Student: The target is small ribosomal subunit protein eS19 from Dictyostelium discoideum. Its site mixes positively charged arginines and lysines with aromatic and aliphatic surface. How does a minibinder satisfy the charges while shielding the nonpolar parts from water?

The target: MATTAVTLKDVCPQEFIATYARFLKKTGRVQIPKWNDIAKTATYRELPPTNPDWIYYRIATLARKVYIRGGDGVATYRRVFGGNRRNGVRPNHFADVNGGNIRYCLKQLQNLKVIETDAVKGGRTITATGRRDLDRIAKQIYDKKNKI

The starting binder: VEMTFDELLLIQVFEFVDYYDDDYEENVVHFQRSMREFRRVFYRVLRDQNPDMSEEELRREFRRLFPIVKAAFRVLLRQFLGDEEEFEFLYSQ

This is the structural model for those sequences.
């Protein structure tokens, strides 16, 4: 009897993100930015050092968000990537640094074939390959929990 | 559990920062919800890492540690939010 496959939505979000981030680091397929963008905005000698592996966790968080929202959140992603209505609502210089960082992380997911840009709707959507990859991670987590 | 405190901190920061928030008031609501989730997950991770602690010992350790991890969260949030005005607004509430 075939059972329903475990999906990303069936596991704890934080546990999924941690597991996927570790997987991304282990495979070595993520390109680390040569000029740490965070260093420009926050990391000075007086501040605590940033975890050097932070980028894997950011990429994993975004991958999960695209999986959940990719088909439904076109307008939301447009706001993150410079949506016109939000620029008109509040005068803003706020998001430029954070926006560039997010765009880099999304590009890494696109290079990994996990997400794609939807030419019709705009924004980012999960690919069939990406859905399978993320669901495989979720199944690993699920199987570990049910063993106990 | 297979999640460290450092991992939890980063995940919770990014769950908030990588959001589509153009409205400071809505950001406050999301921030309060994010901090509530952070508290809940931190307690769960703490419990999983200390299976031999009684519930009373665990609550005492949580009360000692959570202010420390909240301070670390604040530092990381400042680094990744990138908007000093919004950062100050969030913590003025």
């Amino acid at each position: 009897m075939a059972t329903t496959a475990v999906t990303l939505k069936d596991v704890c979000p934080q546990e999924f993100i941690a597991t996927y981030a570790r997987f991304l680091k282990k495979t070595g397929r993520v390109q680390i930015p040569k000029w740490n963008d965070i260093a420009k905005t926050a990391t000075y000698r007086e501040l605590p050092p940033t975890n050097p592996d932070w980028i894997y966790y950011r990429i994993a968080t975004l991958a999960r968000k695209v999986y959940i929202r990719g088909g439904d959140g076109v307008a939301t992603y447009r706001r993150v990537f410079g949506g016109n209505r939000r620029n008109g609502v509040r005068p803003n210089h706020f998001a430029d640094v954070n926006g560039g960082n997010i765009r880099y992380c999304l590009k890494q997911l696109q290079n990994l074939k996990v997400i794609e840009t939807d030419a019709v709707k705009g924004g980012r959507t999960i690919t069939a390959t990406g859905r399978r990859d993320l669901d495989r991670i979720a199944k690993q987590i699920y199987d570990k929990k049910n063993k106990i | 559990v297979e999640m460290t405190f450092d991992e939890l901190l980063l995940i919770q920061v990014f769950e908030f920062v990588d959001y589509y928030d153009d409205d400071y008031e809505e950001n406050v609501v999301h921030f309060q919800r994010s901090m509530r989730e952070f508290r809940r997950v931190f307690y769960r991770v703490l419990r999983d890492q200390n299976p031999d602690m009684s519930e009373e010992e665990l609550r005492r350790e949580f009360r000692r540690l959570f202010p420390i991890v909240k301070a670390a969260f604040r530092v990381l949030l400042r680094q990744f939010l990138g908007d000093e005005e919004e950062f100050e607004f969030l913590y003025s509430q």

Tutor: We can compare mutants with the incumbent, the best design so far. All structures, and all judgments of whether binding rises, falls or holds, are computed rather than measured.

Student: Binder D18 pairs with target R58 and touches L62, while binder Y20 grazes target T76, Y77 and V80. Does D18E/Y20V give the target a stronger partner?

Tutor: Yes, it is predicted stronger and becomes the incumbent. E18 keeps both partners, V20 meets target R79, and in the shifted pose binder E86 pairs with that arginine. The repositioning may help, but neither change earns separate credit.

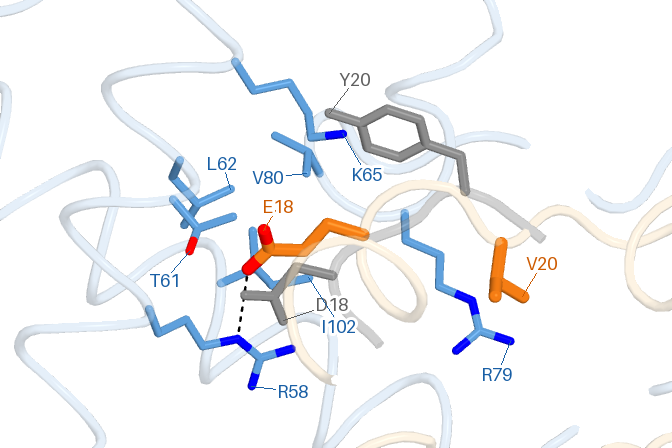
D18E/Y20V near target R58, L62 and R79, with old side chains gray, new ones orange and target residues blue. The close-ups each come from a single predicted structure, whose polar contacts are dashed; the text goes by what most predictions agree on, which may be fewer bonds.

Student: Binder V69 has no steady contact, and E86 has that salt bridge. After V69Y/E86L, does the binder attach better?

Tutor: Yes, in the model, and both changes carry forward. L86 gives up the bridge, but Y69 rests on target P48. Aromatic rings pack well against proline, which may outweigh the loss.

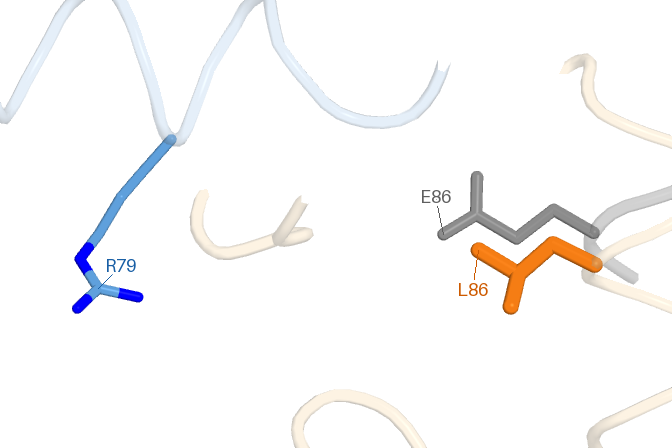
E86L beside target R79.

Student: Binder V1 touches target E15, and binder E2 bonds to target E15, R22 and K144. The binder's own E15 contacts target T61 and K65. What happens with V1E/E2L/E15M?

Tutor: Predicted binding improves slightly, making this the incumbent. E1 and L2 form backbone hydrogen bonds with target R22, and M15 lies against target P13, Q14 and I17. That packing may contribute, though its effect is not isolated.

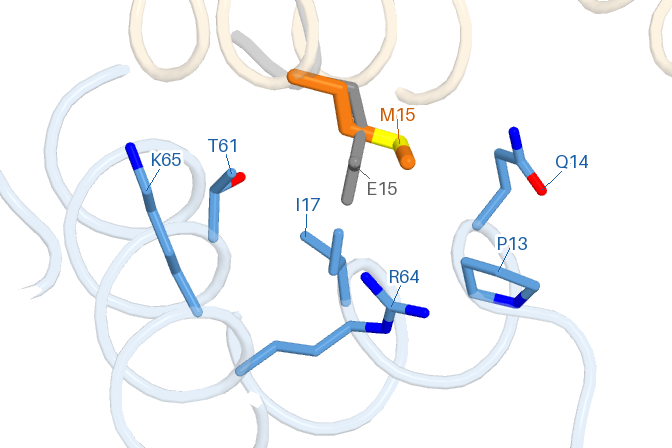
E15M among target P13, Q14, I17 and K65.

Student: Binder D21 pairs with target R79, and binder E37 hydrogen-bonds to target Q14. Does D21S/E37N hurt binding?

Tutor: No, computed binding is essentially unchanged, so the incumbent stays. Both new residues merely brush the target, suggesting those polar links are dispensable or offset by new contacts elsewhere.

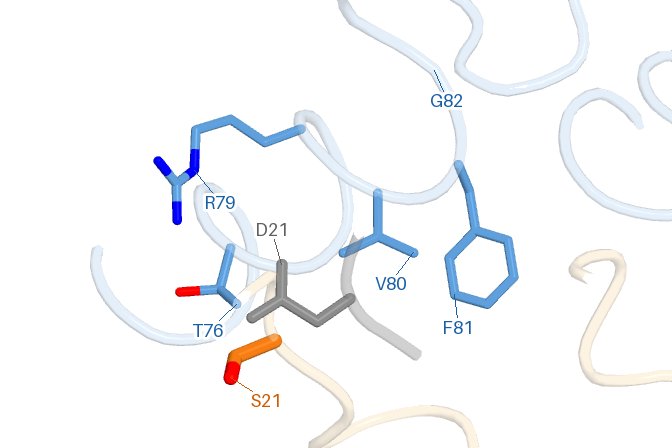
D21S near target T76, R79 and V80.

Student: Binder H30 lacks a steady partner, while V75 touches target Y44 and L47. What if we go with D21S/H30L/V75P?

Tutor: Roughly no change is predicted. The pose moves, S21 and L30 contribute little contact, and P75 meets target P48. Proline usually strains a helix, but no net penalty appears.

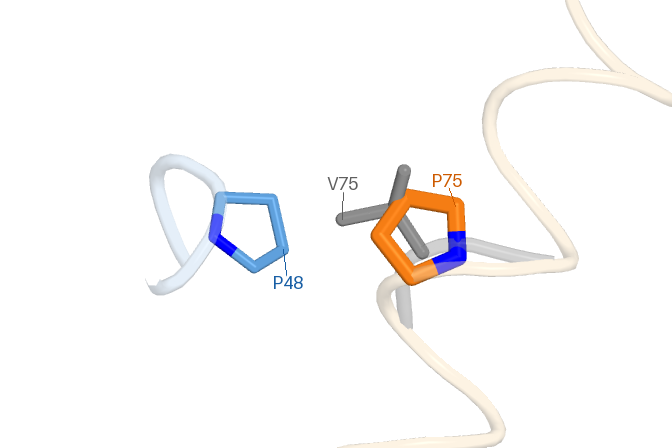
V75P near target P48, with the old binder laid onto the new pose.

Student: Binder M15 covers target P13, Q14 and I17, and binder E18 contacts target R58, T61, L62 and K65. Does M15L/E18D make a stronger partner?

Tutor: No, an equivalent one in the model. Despite a shifted pose, L15 still covers target Q14 and I17, and D18 keeps the bridge to target R58. Either acid length seems workable.

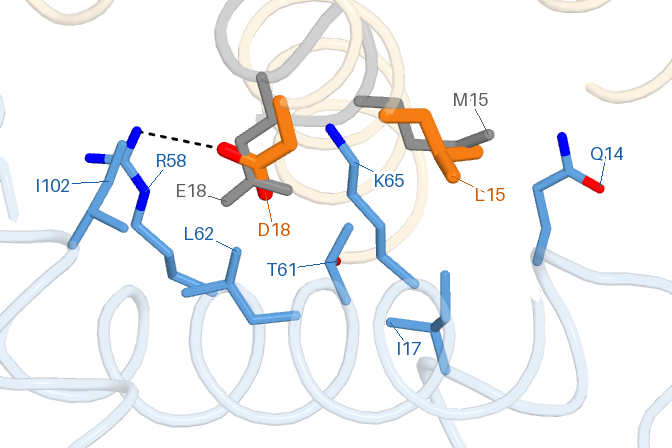
M15L/E18D near target Q14, I17, R58 and L62.

Student: Binder V20 now has no steady contact, and M15 sits as described. Does M15Q/V20I attach better?

Tutor: No, it is expected to attach about as before. Q15 hydrogen-bonds to target Q14 and touches I17, apparently substituting for methionine. Binder I20 only skims the surface.

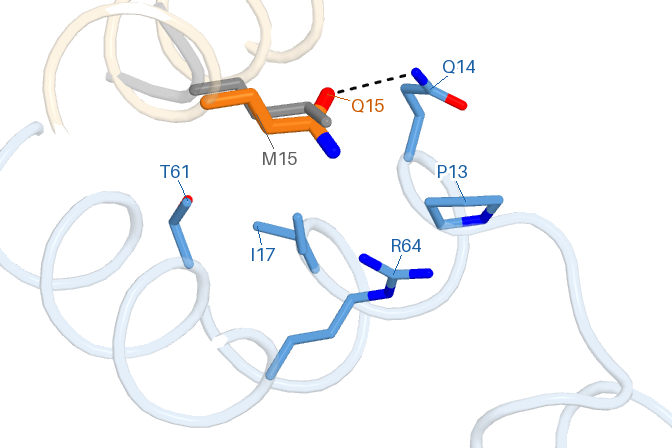
M15Q beside target P13, Q14 and I17.

Student: Binder E7 pairs with target R22 and both hydrogen-bonds to and lies against Y57. Binder E18 pairs with target R58. What happens with E7Y/E18S?

Tutor: Predicted binding deteriorates sharply. The binder shifts, with Y7 on target N51 and Y57, and S18 on target K65. Both salt bridges vanish, as do the backbone bonds to target R22. Those losses plausibly explain the drop, though the changes are not separated.

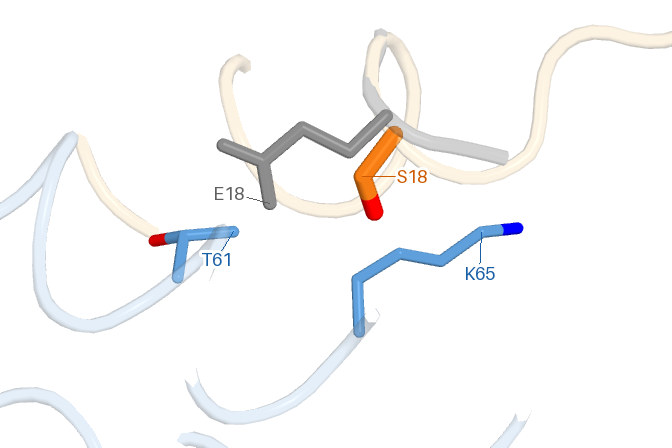
E18S near target T61 and K65, with the old binder laid onto the new pose.

Student: Binder Y19 grazes target K65 and R69, and binder M15 occupies the patch around target I17. Does M15E/Y19G hurt?

Tutor: No, modelled binding holds. In an altered pose, E15 touches target T61 and G19 makes only faint contact. Neither methionine nor tyrosine appears essential here.

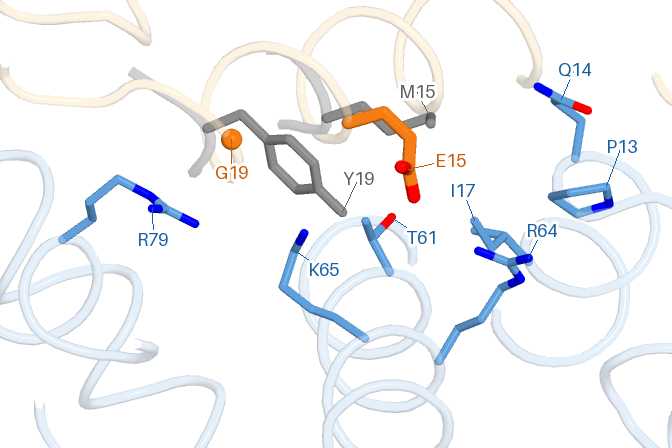
M15E/Y19G near target I17, T61, K65 and R79.

Student: Binder L8 touches target Q14, next to where binder E7 holds target R22 and Y57. What if we go with E7V/L8Q?

Tutor: Binding is predicted to get far weaker. No reliable pose emerges, so new contacts cannot be read. Valine cannot reproduce glutamate's polar bonds, a possible cause, but L8Q may also matter.

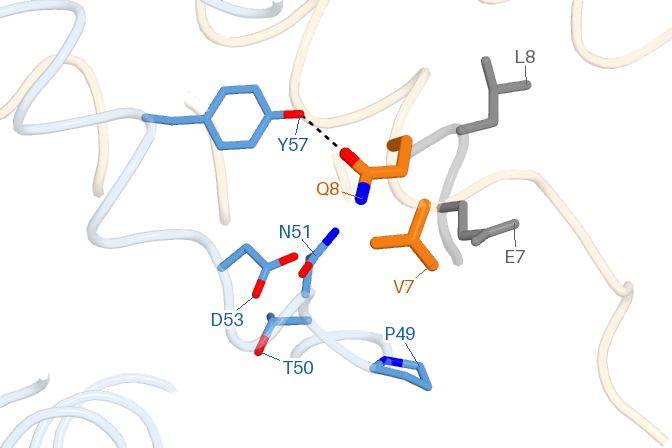
E7V/L8Q near target N51 and Y57, with the old binder laid onto the new pose.

Student: Binder Q79 skims target I38, A39 and K40. Binder D21 and V75 still contact target R79 and the Y44 and L47 patch, respectively. Does D21S/V75I/Q79E make a stronger partner?

Tutor: No, a computed equivalent. S21 and I75 touch the same partners, and E79 meets target K40. Binder E18 loses its bridge to target R58, suggesting that bridge is replaceable.

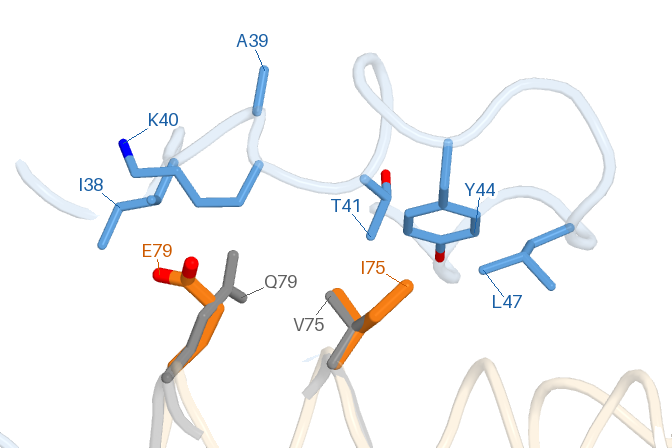
V75I/Q79E beside target K40, Y44 and L47.

Student: D21Q/H30Q replaces the binder acid facing target R79 and a histidine without steady contacts. Does it attach better?

Tutor: No, predicted attachment is about the same. The pose shifts and Q30 stays unengaged, while Q21 makes a backbone hydrogen bond with target R79, perhaps compensating for the salt bridge.

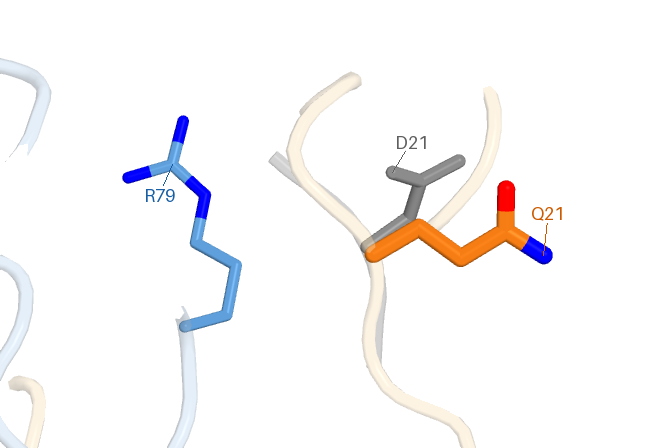
D21Q near target R79, with the old binder laid onto the new pose.

Student: Binder I11 nestles among target Q14, I17, A18 and Y57, while binder E7 and L8 contact target R22, Y57 and Q14. What happens with E7F/L8Y/I11F?

Tutor: Modelled binding deteriorates greatly, and the binder's placement becomes uncertain. Three aromatic rings may crowd this face while removing its acid, but there are no dependable contacts to confirm that.

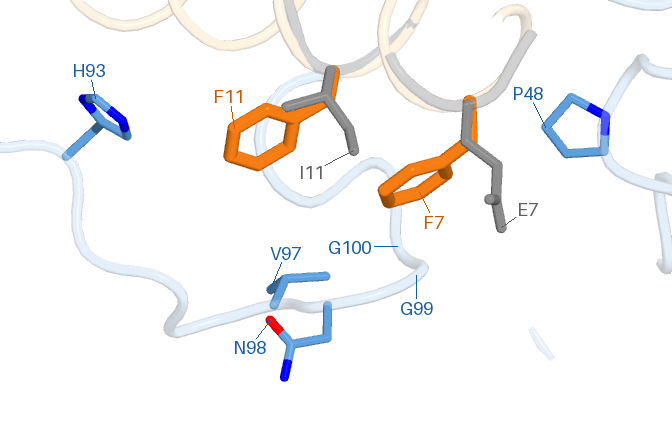
E7F/I11F near target P48, H93 and N98, with the old binder laid onto the new pose.

Student: Binder D6, Y19 and A71 make glancing contacts around target P49, K65 and L47, respectively. Does D6N/Y19G/A71E hurt?

Tutor: No, expected binding is essentially unchanged. N6 hydrogen-bonds to the backbone of target P49, E71 touches target L47, and G19 remains marginal. Losses elsewhere may cancel the gains.

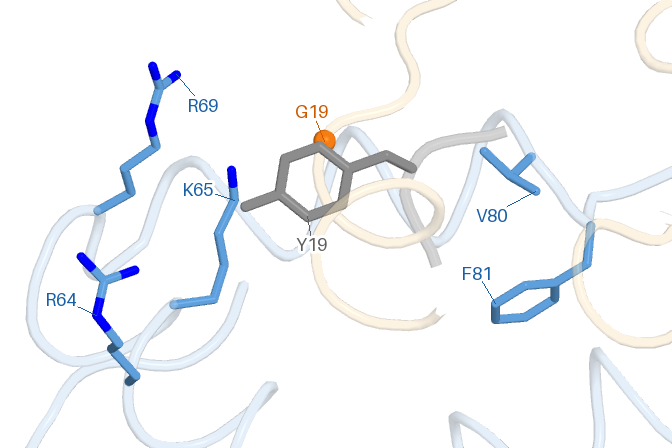
Y19G near target K65 and R69.

Student: Binder I68 rests on target P48, and binder Y19 brushes target K65 and R69. What if we go with Y19W/I68M?

Tutor: Little changes in the prediction. M68 keeps the proline contact, and W19 lies more fully against both basic residues. Extra bulk there seems to buy nothing.

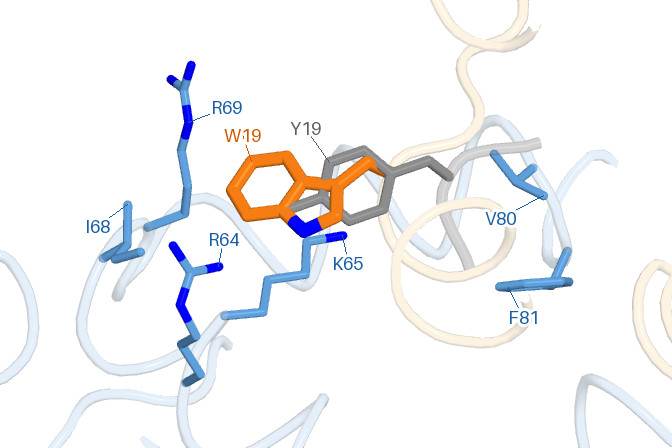
Y19W beside target K65 and R69.

Student: Binder Q12 and E37 both hydrogen-bond to target Q14. Does Q12S/E37D make a stronger partner?

Tutor: No, it is predicted equivalent. The pose shifts and both shorter side chains lose their bonds, perhaps cheaply because water can replace them.

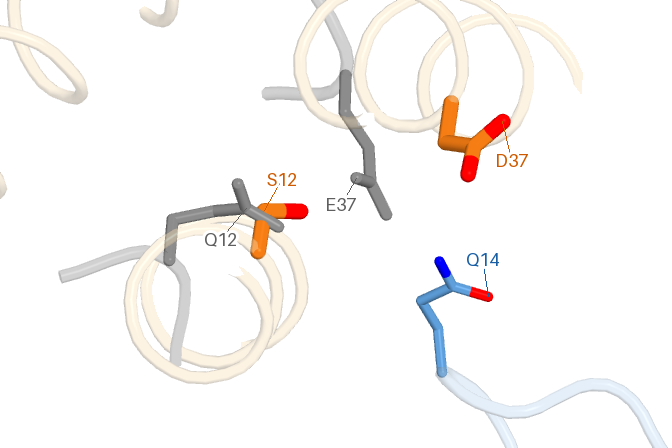
Q12S/E37D around target Q14.

Student: Binder Y19 only skims target K65 and R69, and binder H30 has no steady partner. Does Y19G/H30Y attach better?

Tutor: No, about as before in the model. G19 grazes target K65 and Y30 remains unengaged, consistent with both binder positions being peripheral.

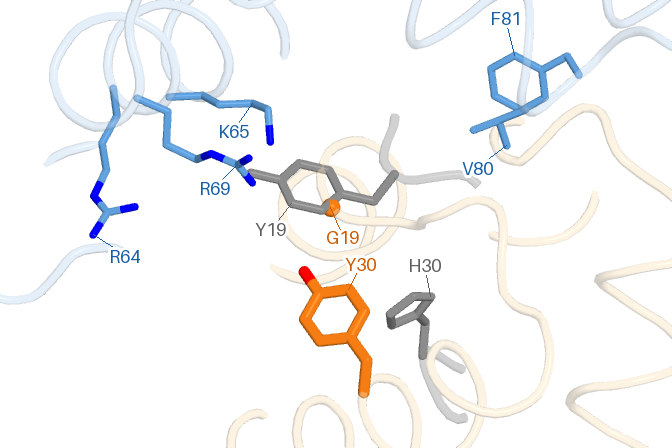
Y19G/H30Y with target K65 and R69.

Student: Which design comes out best overall?

Tutor: The incumbent carrying V1E/E2L/E15M/D18E/Y20V/V69Y/E86L. It is predicted to bind far better than the start, with a confidently modelled interface.

Its sequence: ELMTFDELLLIQVFMFVEYVDDDYEENVVHFQRSMREFRRVFYRVLRDQNPDMSEEELRREFRRLFPIYKAAFRVLLRQFLGDEELFEFLYSQ

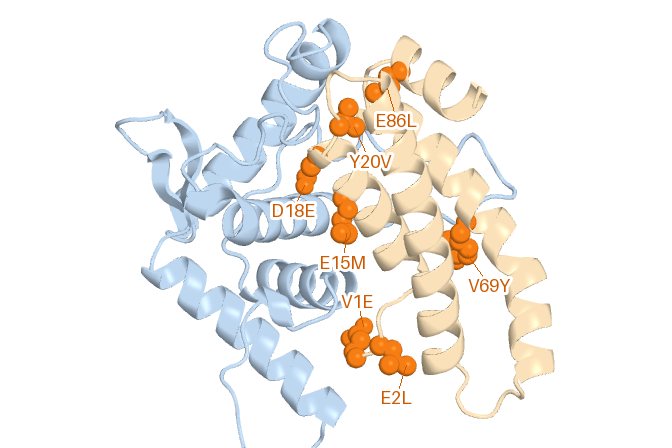
The whole final complex, with the target pale blue, the binder pale orange and side chains differing from the start as orange spheres.

Student: What does this target want from a binder?

Tutor: The predictions favor a first helix with glutamate at position 7, facing target R22 and Y57. Beside it, nonpolar binder L10, I11 and F14 cover the surface around target I17, W54 and Y57, although positions 10 and 14 are never varied. The favored design also has an acid at 18 near target R58, and a third helix with Y69 on target P48 and F80 on target W54.

Binder positions 15, 19, 21, 30 and 37 tolerate varied side chains. What the predictions discourage is trading E7 for an uncharged, largely nonpolar residue, and possibly disturbing L8 or enlarging I11. Every large loss includes a change at position 7, though always alongside another.